# Recognition of a Cyanidiaceae deaminase by a helical minibinder

The starting design was a 70-residue minibinder that laid two helices against a CMP/dCMP-type deaminase domain-containing protein from Cyanidiaceae. All structures and outcomes were computed, each effect coming from a comparison of predicted interfaces rather than from measurement.

Target sequence: MERRWVSFGQLSFVQMKTVQTAIDCVSRAYAPYSGFPVGAAVATNDGAVFGGCNVENASYGLSICAERVAIGNLYVNDAVPATEGGRTEPRRITCVAVYAPCVRRRNPDDVFCYPCGACRQVLVEHATPDAELILIGADTNAEQACPTDHALYCRFHVESLTALLPFGFTGEQLPLKDSQEETAFR

Starting binder sequence: EDHEYRELREYFKFLVFKIFFRADELAREIAKTSENSEDAEEIREELRRLMELMFELFLEFMEELERWLR

This is the structural model for those sequences.
């Protein structure tokens, strides 16, 4: 898919929910060490959306990215157990949004923030093949807009999520899927 | 001319979105406080589908209204 910028009104309703949720989550971030708050959101195939924000740790390797928090919230809050009468298959992510409003302060040439490689791999594990990634860029007017209108002054770049990891590892590449289910982390 | 129309249309879409976004959030809150059961999840999913349909129908009506006001 060719890179292009779209306005808020050019998004679908699910895309709108996803980007608005990511924007709303930025203020909830715990980012005292980097000063770089990030919001993220994931949408499932039934249209539900779950947000996340980064949660840093003084030991930088223990920090949790916004995308991983969003996936955790998806499974804790809206997943139905795969037992009697529950969902017959796991939820699949169809849309992801990521927003880092401070990206230009670190590098004036940067407009938006991509998920890191580790987060791309985690996201692809739960995503449909055609899942979308929406990168959120705020212009200078967005900094001056009131909080309720912020998304109106953003611009959005929609990409294929799987294109960011073209040869990504998935469970489909494992030869023993039945054994893997029996050894699932518990 | 066309950019002014686009700006007005963008603003109306944003306002419509805010209304339905809040309605979708309330539907989730109601389903959570009522039950954490399979029935509550089915009701929540139906409300989500209804909200999406209403949003798309409302946008269609707004587009038609804009044509009438020209």

The binder's first helix presented Phe14, Phe17, Phe20 and Phe21 to a target surface that included Phe8, Phe13, Met16, Lys17, Gln20 and Leu152. Its second helix added Glu52 and Phe55 against target Phe13, while Glu41, Arg44 and Glu45 met charged target loops. Each trial altered the best design so far and was judged against it.

## Trial 1. Binder position 41

Replacing glutamate 41 with arginine was predicted to be tolerated, with little net change. In the second helix, Glu41 had formed salt bridges with target Arg87 and Arg91 while lying near the like charges of Asp46 and Asp78. Arginine made no lasting contact, so lost attraction and relieved repulsion may have cancelled. The starting design was retained.

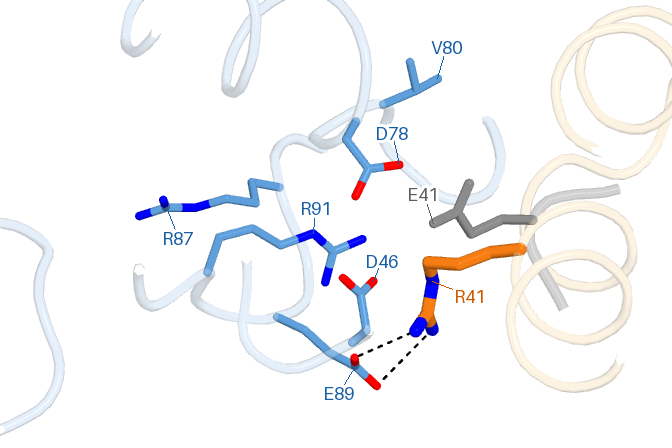
Glutamate 41 to arginine near target Asp46, Asp78, Arg87 and Arg91, with the old side chain gray, the new one orange and target residues blue. Here and below, any dashes link polar atoms that lie close in one sampled model; only those that persist from model to model count as bonds in the text.

## Trial 2. Binder positions 14 and 55

Phenylalanine 14 to tyrosine, with phenylalanine 55 to glutamine, was predicted to be severely damaging. Phe14 had rested against target Phe8, Asp149 and Leu152, and Phe55 against Phe13 and Met16. The variant could not be placed reliably. Both replacements added polarity at largely nonpolar contacts, and either could have been responsible.

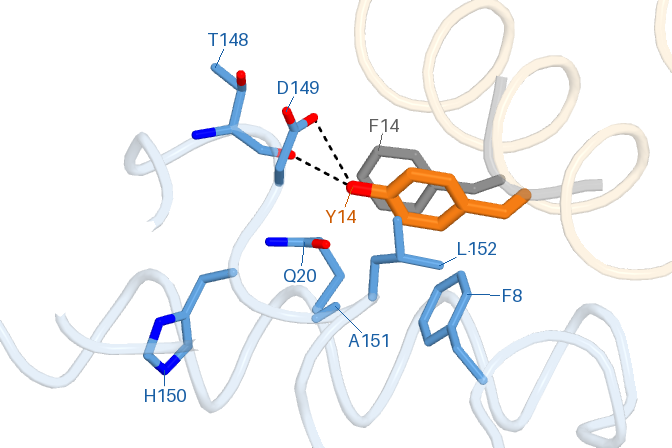
Phenylalanine 14 to tyrosine beside target Phe8, Asp149 and Leu152.

## Trial 3. Binder positions 10 and 38

The prediction for glutamate 10 to tyrosine plus glutamate 38 to leucine was damaging. Glu10 had hydrogen-bonded to target Ser7 and the Gly9 backbone, whereas Glu38 only grazed Glu84 and Gly85. The variant's position was uncertain; removing the hydrogen-bonding carboxylate was a plausible but unisolated cause.

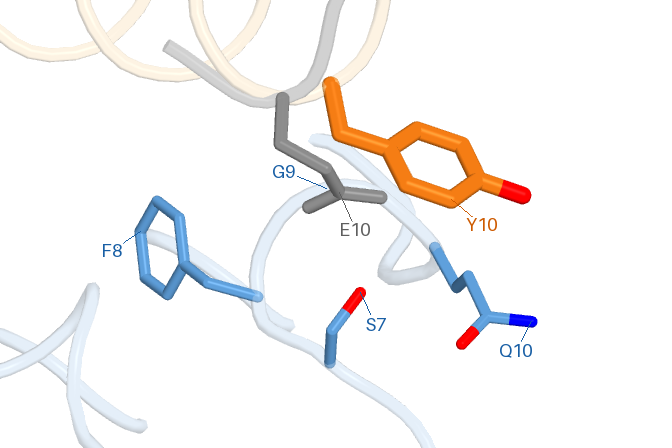
Glutamate 10 to tyrosine near target Ser7 and Gly9.

## Trial 4. Binder position 55

On its own, phenylalanine 55 to leucine was predicted to be damaging. The ring had lain against target Phe13 and Met16, and with leucine no dependable arrangement emerged. Because leucine is also hydrophobic, the site appeared to need the size or flat face of an aromatic ring.

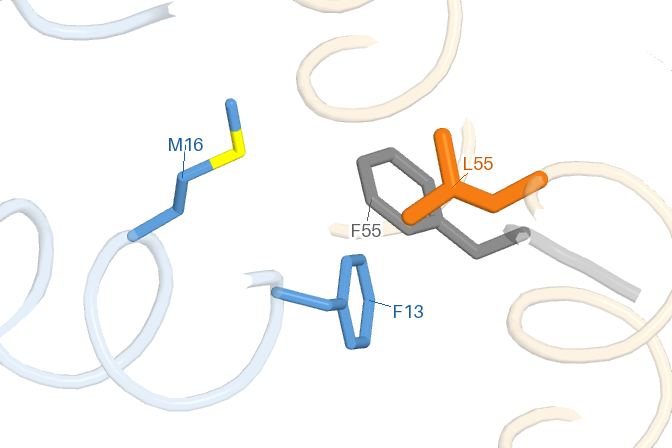
Phenylalanine 55 to leucine beside target Phe13 and Met16.

## Trial 5. Binder positions 24 and 52

Aspartate 24 to glutamate and glutamate 52 to serine were together predicted to be highly damaging. Asp24 had paired with target Lys17, and Glu52 had leaned on target Phe13. The modelled complex became unreliable, perhaps because the longer acid fitted less well or because serine was too short to reach the ring.

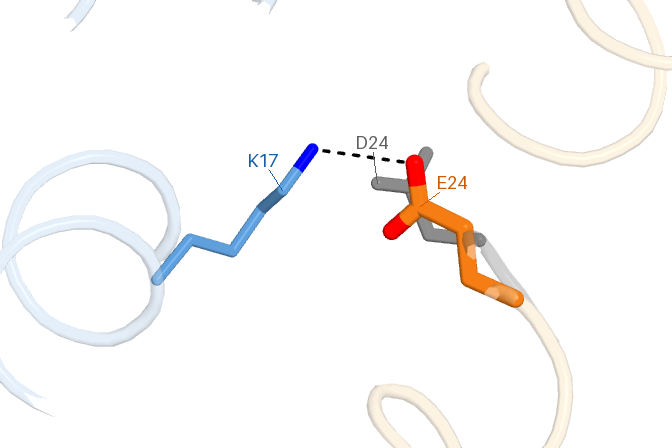
Aspartate 24 to glutamate beside target Lys17.

## Trial 6. Binder positions 20 and 21

Combining phenylalanine 20 to tryptophan with phenylalanine 21 to isoleucine was predicted to be very damaging. These first-helix neighbours had covered target Phe13 and the Lys17 and Gln20 pair, respectively. No convincing placement was found. A larger ring and a branched chain both preserve hydrophobicity, which suggested that shape mattered in at least one position.

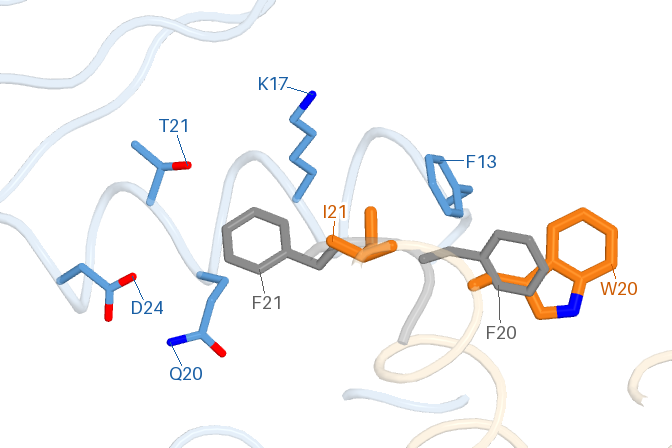
Phenylalanine 20 to tryptophan and phenylalanine 21 to isoleucine near target Phe13, Lys17 and Gln20.

## Trial 7. Binder positions 14 and 21

Phenylalanine 14 to lysine, paired with phenylalanine 21 to isoleucine, was predicted to be severely damaging. The replacements removed one ring from target Phe8, Asp149 and Leu152 and another from Lys17 and Gln20, leaving the docking uncertain. Lysine might in principle pair with Asp149, but is a poor partner for the nonpolar residues beside it.

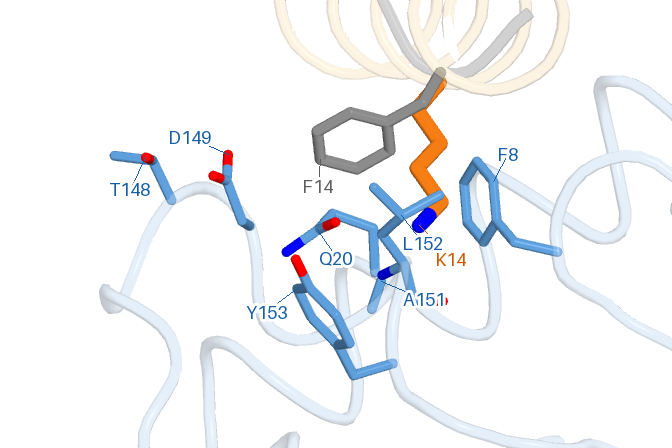
Phenylalanine 14 to lysine, laid onto the earlier design's pose, near target Phe8, Asp149 and Leu152.

## Trial 8. Binder positions 13 and 48

Lysine 13 to methionine with arginine 48 to tyrosine was predicted to be advantageous. Methionine kept lysine's packing against target Gly9 but lost its backbone hydrogen bond. Arg48 had brushed target Asp46, Gly47 and Ala48; tyrosine brushed only Asp46. Elsewhere, binder Phe14 reached Thr148, and binder Arg28 gained a hydrogen bond to the Asp46 backbone. The benefit may therefore have been indirect. Both replacements were carried forward.

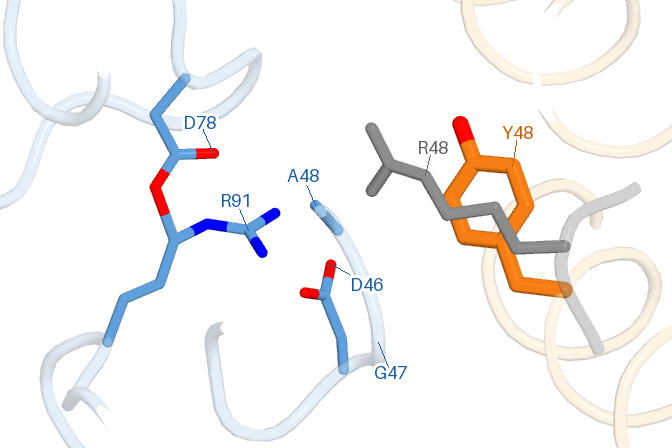
Arginine 48 to tyrosine near target Asp46, Gly47 and Ala48.

## Trial 9. Binder positions 18 and 56

For lysine 18 to alanine and glutamate 56 to lysine, the prediction was strongly damaging. Lys18 had scarcely met target Thr148, but Glu56 had hydrogen-bonded to the backbone of target Phe13. Lysine cannot accept such a bond, a possible reason why the variant lacked a well-defined position.

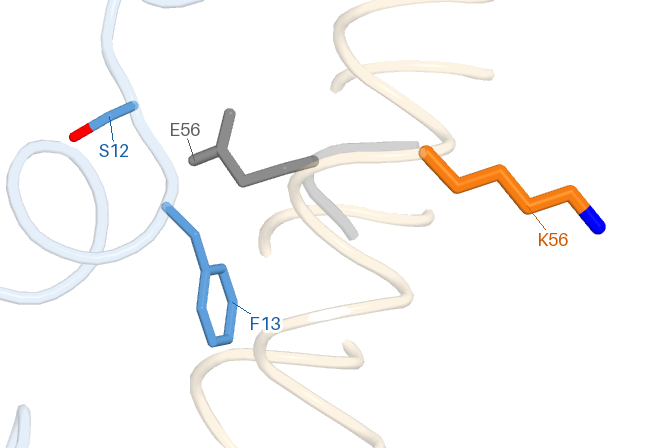
Glutamate 56 to lysine, laid onto the earlier design's pose, near target Ser12 and Phe13.

## Trial 10. Binder positions 13 and 55

Methionine 13 to serine together with phenylalanine 55 to valine was predicted to be highly damaging. Neither smaller side chain stayed in contact, whereas Met13 had touched target Gly9 and Phe55 had covered Phe13 and Met16. The result agreed with trial 4, although serine may have contributed.

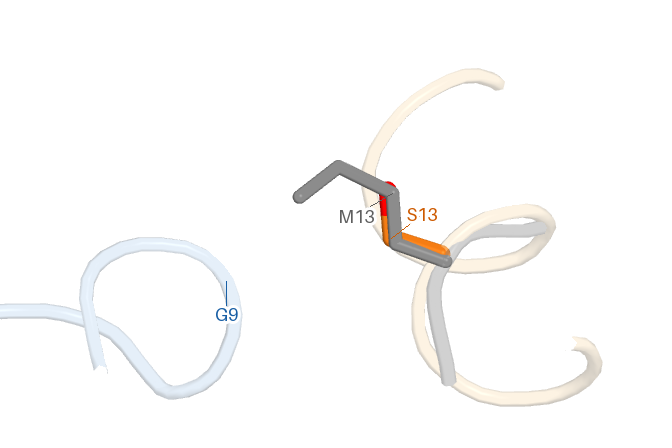
Methionine 13 to serine beside target Gly9.

## Trial 11. Binder positions 28 and 48

Arginine 28 to lysine, with tyrosine 48 back to arginine, was predicted to be damaging. Despite the nearby positive charge of target Lys17, Arg28 had made a salt bridge and backbone hydrogen bond with Asp46 and packed against Ala48. Lysine merely grazed Val49. Arg48 took up a bond to the Asp46 backbone and contact with Gly47, apparently without compensating.

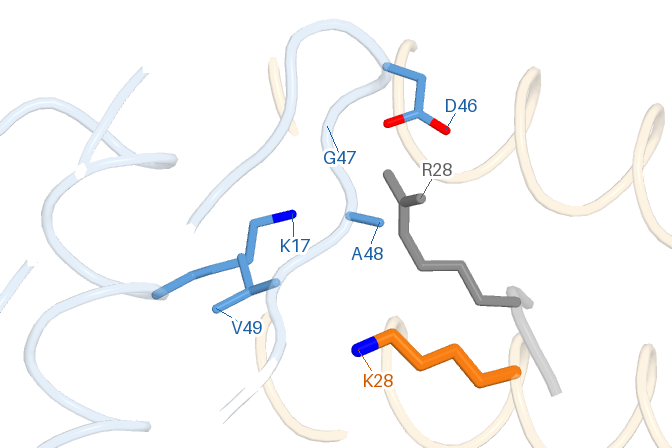
Arginine 28 to lysine near target Asp46, Ala48 and Val49.

## Trial 12. Binder positions 28 and 55

Together, arginine 28 to asparagine and phenylalanine 55 to leucine were predicted to be very damaging. No trustworthy complex resulted. Short, neutral asparagine could not reproduce the salt bridge to target Asp46, and leucine against target Phe13 and Met16 had already been unfavourable alone, so both may have counted.

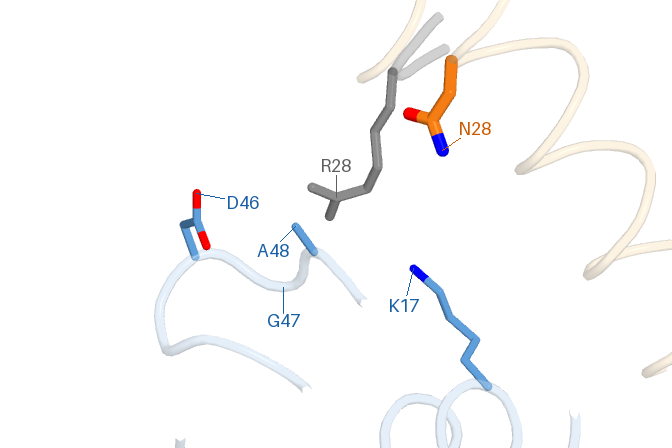
Arginine 28 to asparagine near target Lys17, Asp46 and Ala48.

## Trial 13. Binder position 37

The single replacement of serine 37 with proline was predicted to be advantageous. Serine had made no persistent contact, and proline only skimmed target Ala79 and Val80. However, binder Lys32 gained a hydrogen bond to Asn77 and binder Glu41 settled against Val80, while Arg28 lost its bond to the Asp46 backbone. Proline often suits the beginning of a helix and may have steadied the second one. It was carried forward.

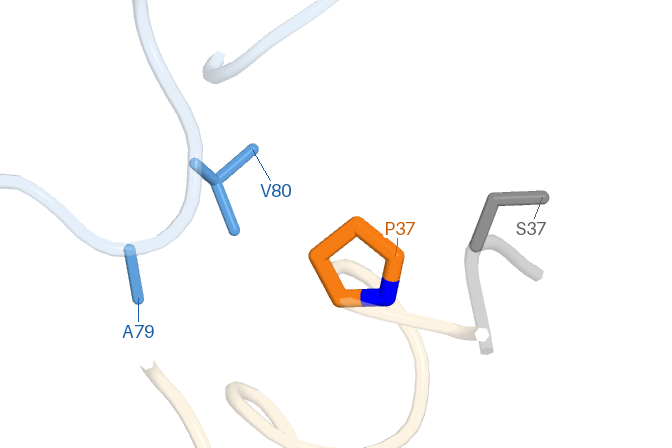
Serine 37 to proline near target Ala79 and Val80, with the old binder laid onto the new pose.

## Trial 14. Binder positions 48 and 59

Tyrosine 48 to asparagine, combined with leucine 59 to arginine, was predicted to be advantageous. Tyr48 had by now packed against target Phe13, Lys17, Asp46 and Gly47; asparagine kept Gly47 and hydrogen-bonded to Lys17. Leu59 had hardly reached target Gly9 and Leu11, whereas arginine bonded to both backbones. Binder Met51 and Glu52 also gained contact with Phe13, although Met13 left Gly9. The new hydrogen bonds plausibly helped, but the two replacements could not be separated, and both were kept.

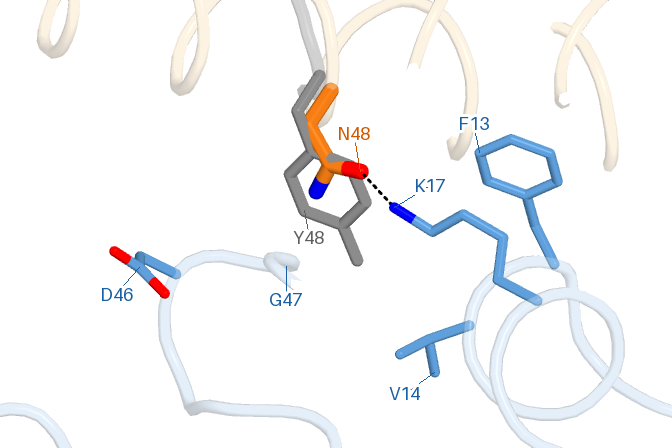
Tyrosine 48 to asparagine near target Phe13, Lys17, Asp46 and Gly47.

## Trial 15. Binder positions 39 and 55

Aspartate 39 to glutamate plus phenylalanine 55 to asparagine was predicted to be severely damaging. Neither acid at position 39 engaged the target steadily. Asn55 lost target Met16 and only grazed Phe13, and binder Glu38 and Glu41 lost their packing against Val80. Removal of the ring was the likelier cause.

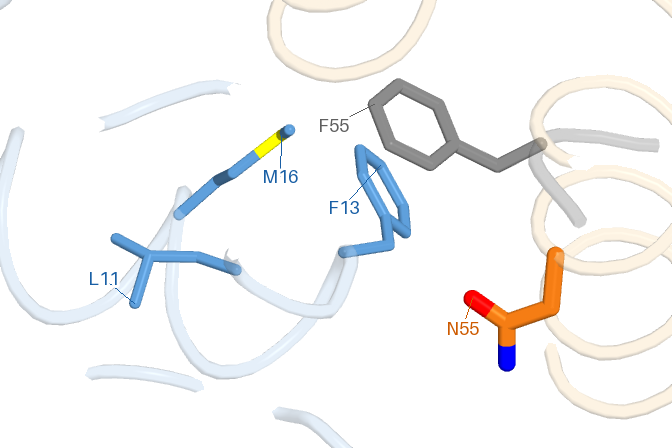
Phenylalanine 55 to asparagine near target Phe13 and Met16.

## Trial 16. Binder positions 24 and 41

The pairing of aspartate 24 to glutamate with glutamate 41 to arginine was predicted to be damaging. Glu24 preserved the packing and salt bridge with target Lys17. Arg41, however, gave up Val80 and the salt bridges to Arg87 and Arg91, and only brushed Asp46. This reversal had been tolerated in trial 1, but Glu41 had since acquired packing contacts and perhaps had more to lose.

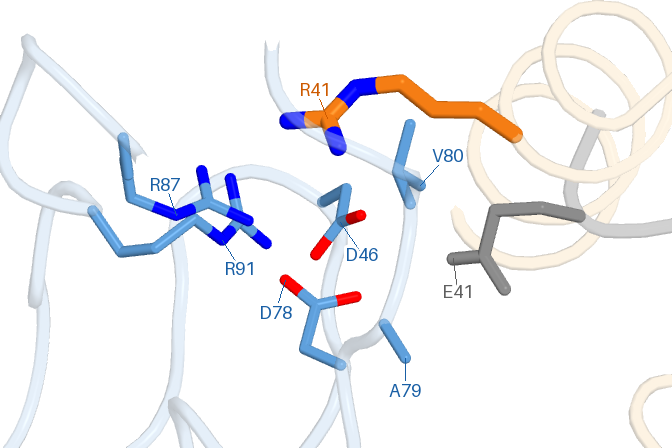
Glutamate 41 to arginine near target Asp46, Val80, Arg87 and Arg91.

## Trial 17. Binder positions 21 and 31

Phenylalanine 21 to tyrosine with alanine 31 to methionine was predicted to be damaging. Tyrosine still lay against target Lys17 and Gln20 and added hydrogen bonds to target Thr21 and Asp24. Methionine lost alanine's faint contact with Ala79, binder Lys32 lost its bond to Asn77, and binder Asp24 stopped packing against Lys17. The added bonds thus brought no net gain, though the responsible replacement remained unclear.

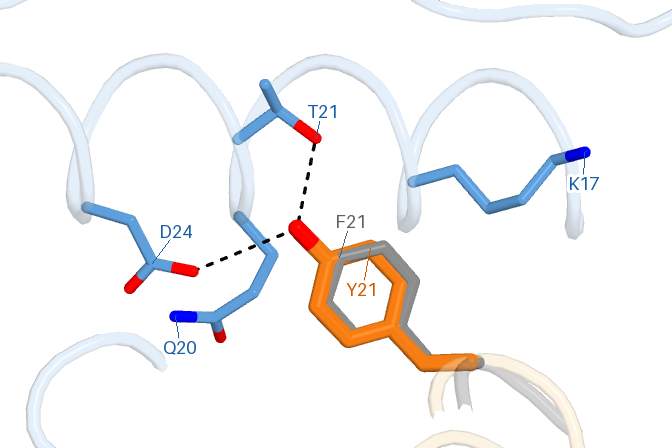
Phenylalanine 21 to tyrosine near target Lys17, Gln20, Thr21 and Asp24.

## The final design and what the target favours

The best design came from trial 14 and differed from the start by Met13, Pro37, Asn48 and Arg59. Its interface was modelled with confidence and predicted to be far better than the original.

Final binder sequence: EDHEYRELREYFMFLVFKIFFRADELAREIAKTSENPEDAEEIREELNRLMELMFELFREFMEELERWLR

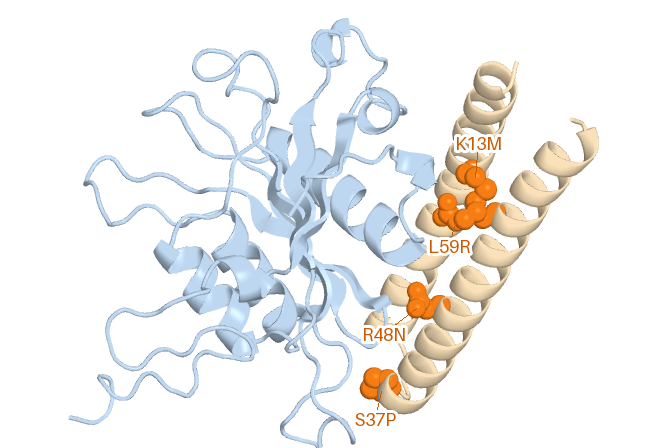
The final complex, with the target pale blue, the binder pale orange and side chains that differ from the start as orange spheres.

The predictions favoured an aromatic centre, with binder phenylalanines at 14, 17, 20, 21 and 55 covering target Phe8, Phe13, Met16, Lys17, Gln20 and Leu152. The evidence was clearest at 55; Phe17 was never varied, and the others changed only in pairs.

Around that centre, the favoured design used Glu10 and Arg59 to hydrogen-bond to the target segment from Ser7 to Leu11, Asp24 and Asn48 to engage Lys17, and Glu41 and Glu45 to meet the loop arginines, with proline near the start of the second helix. The predictions argued against smaller or polar side chains at 55 and, less directly, against reshaping the other rings or giving up the polar contacts of Glu10, Arg28 and Glu56.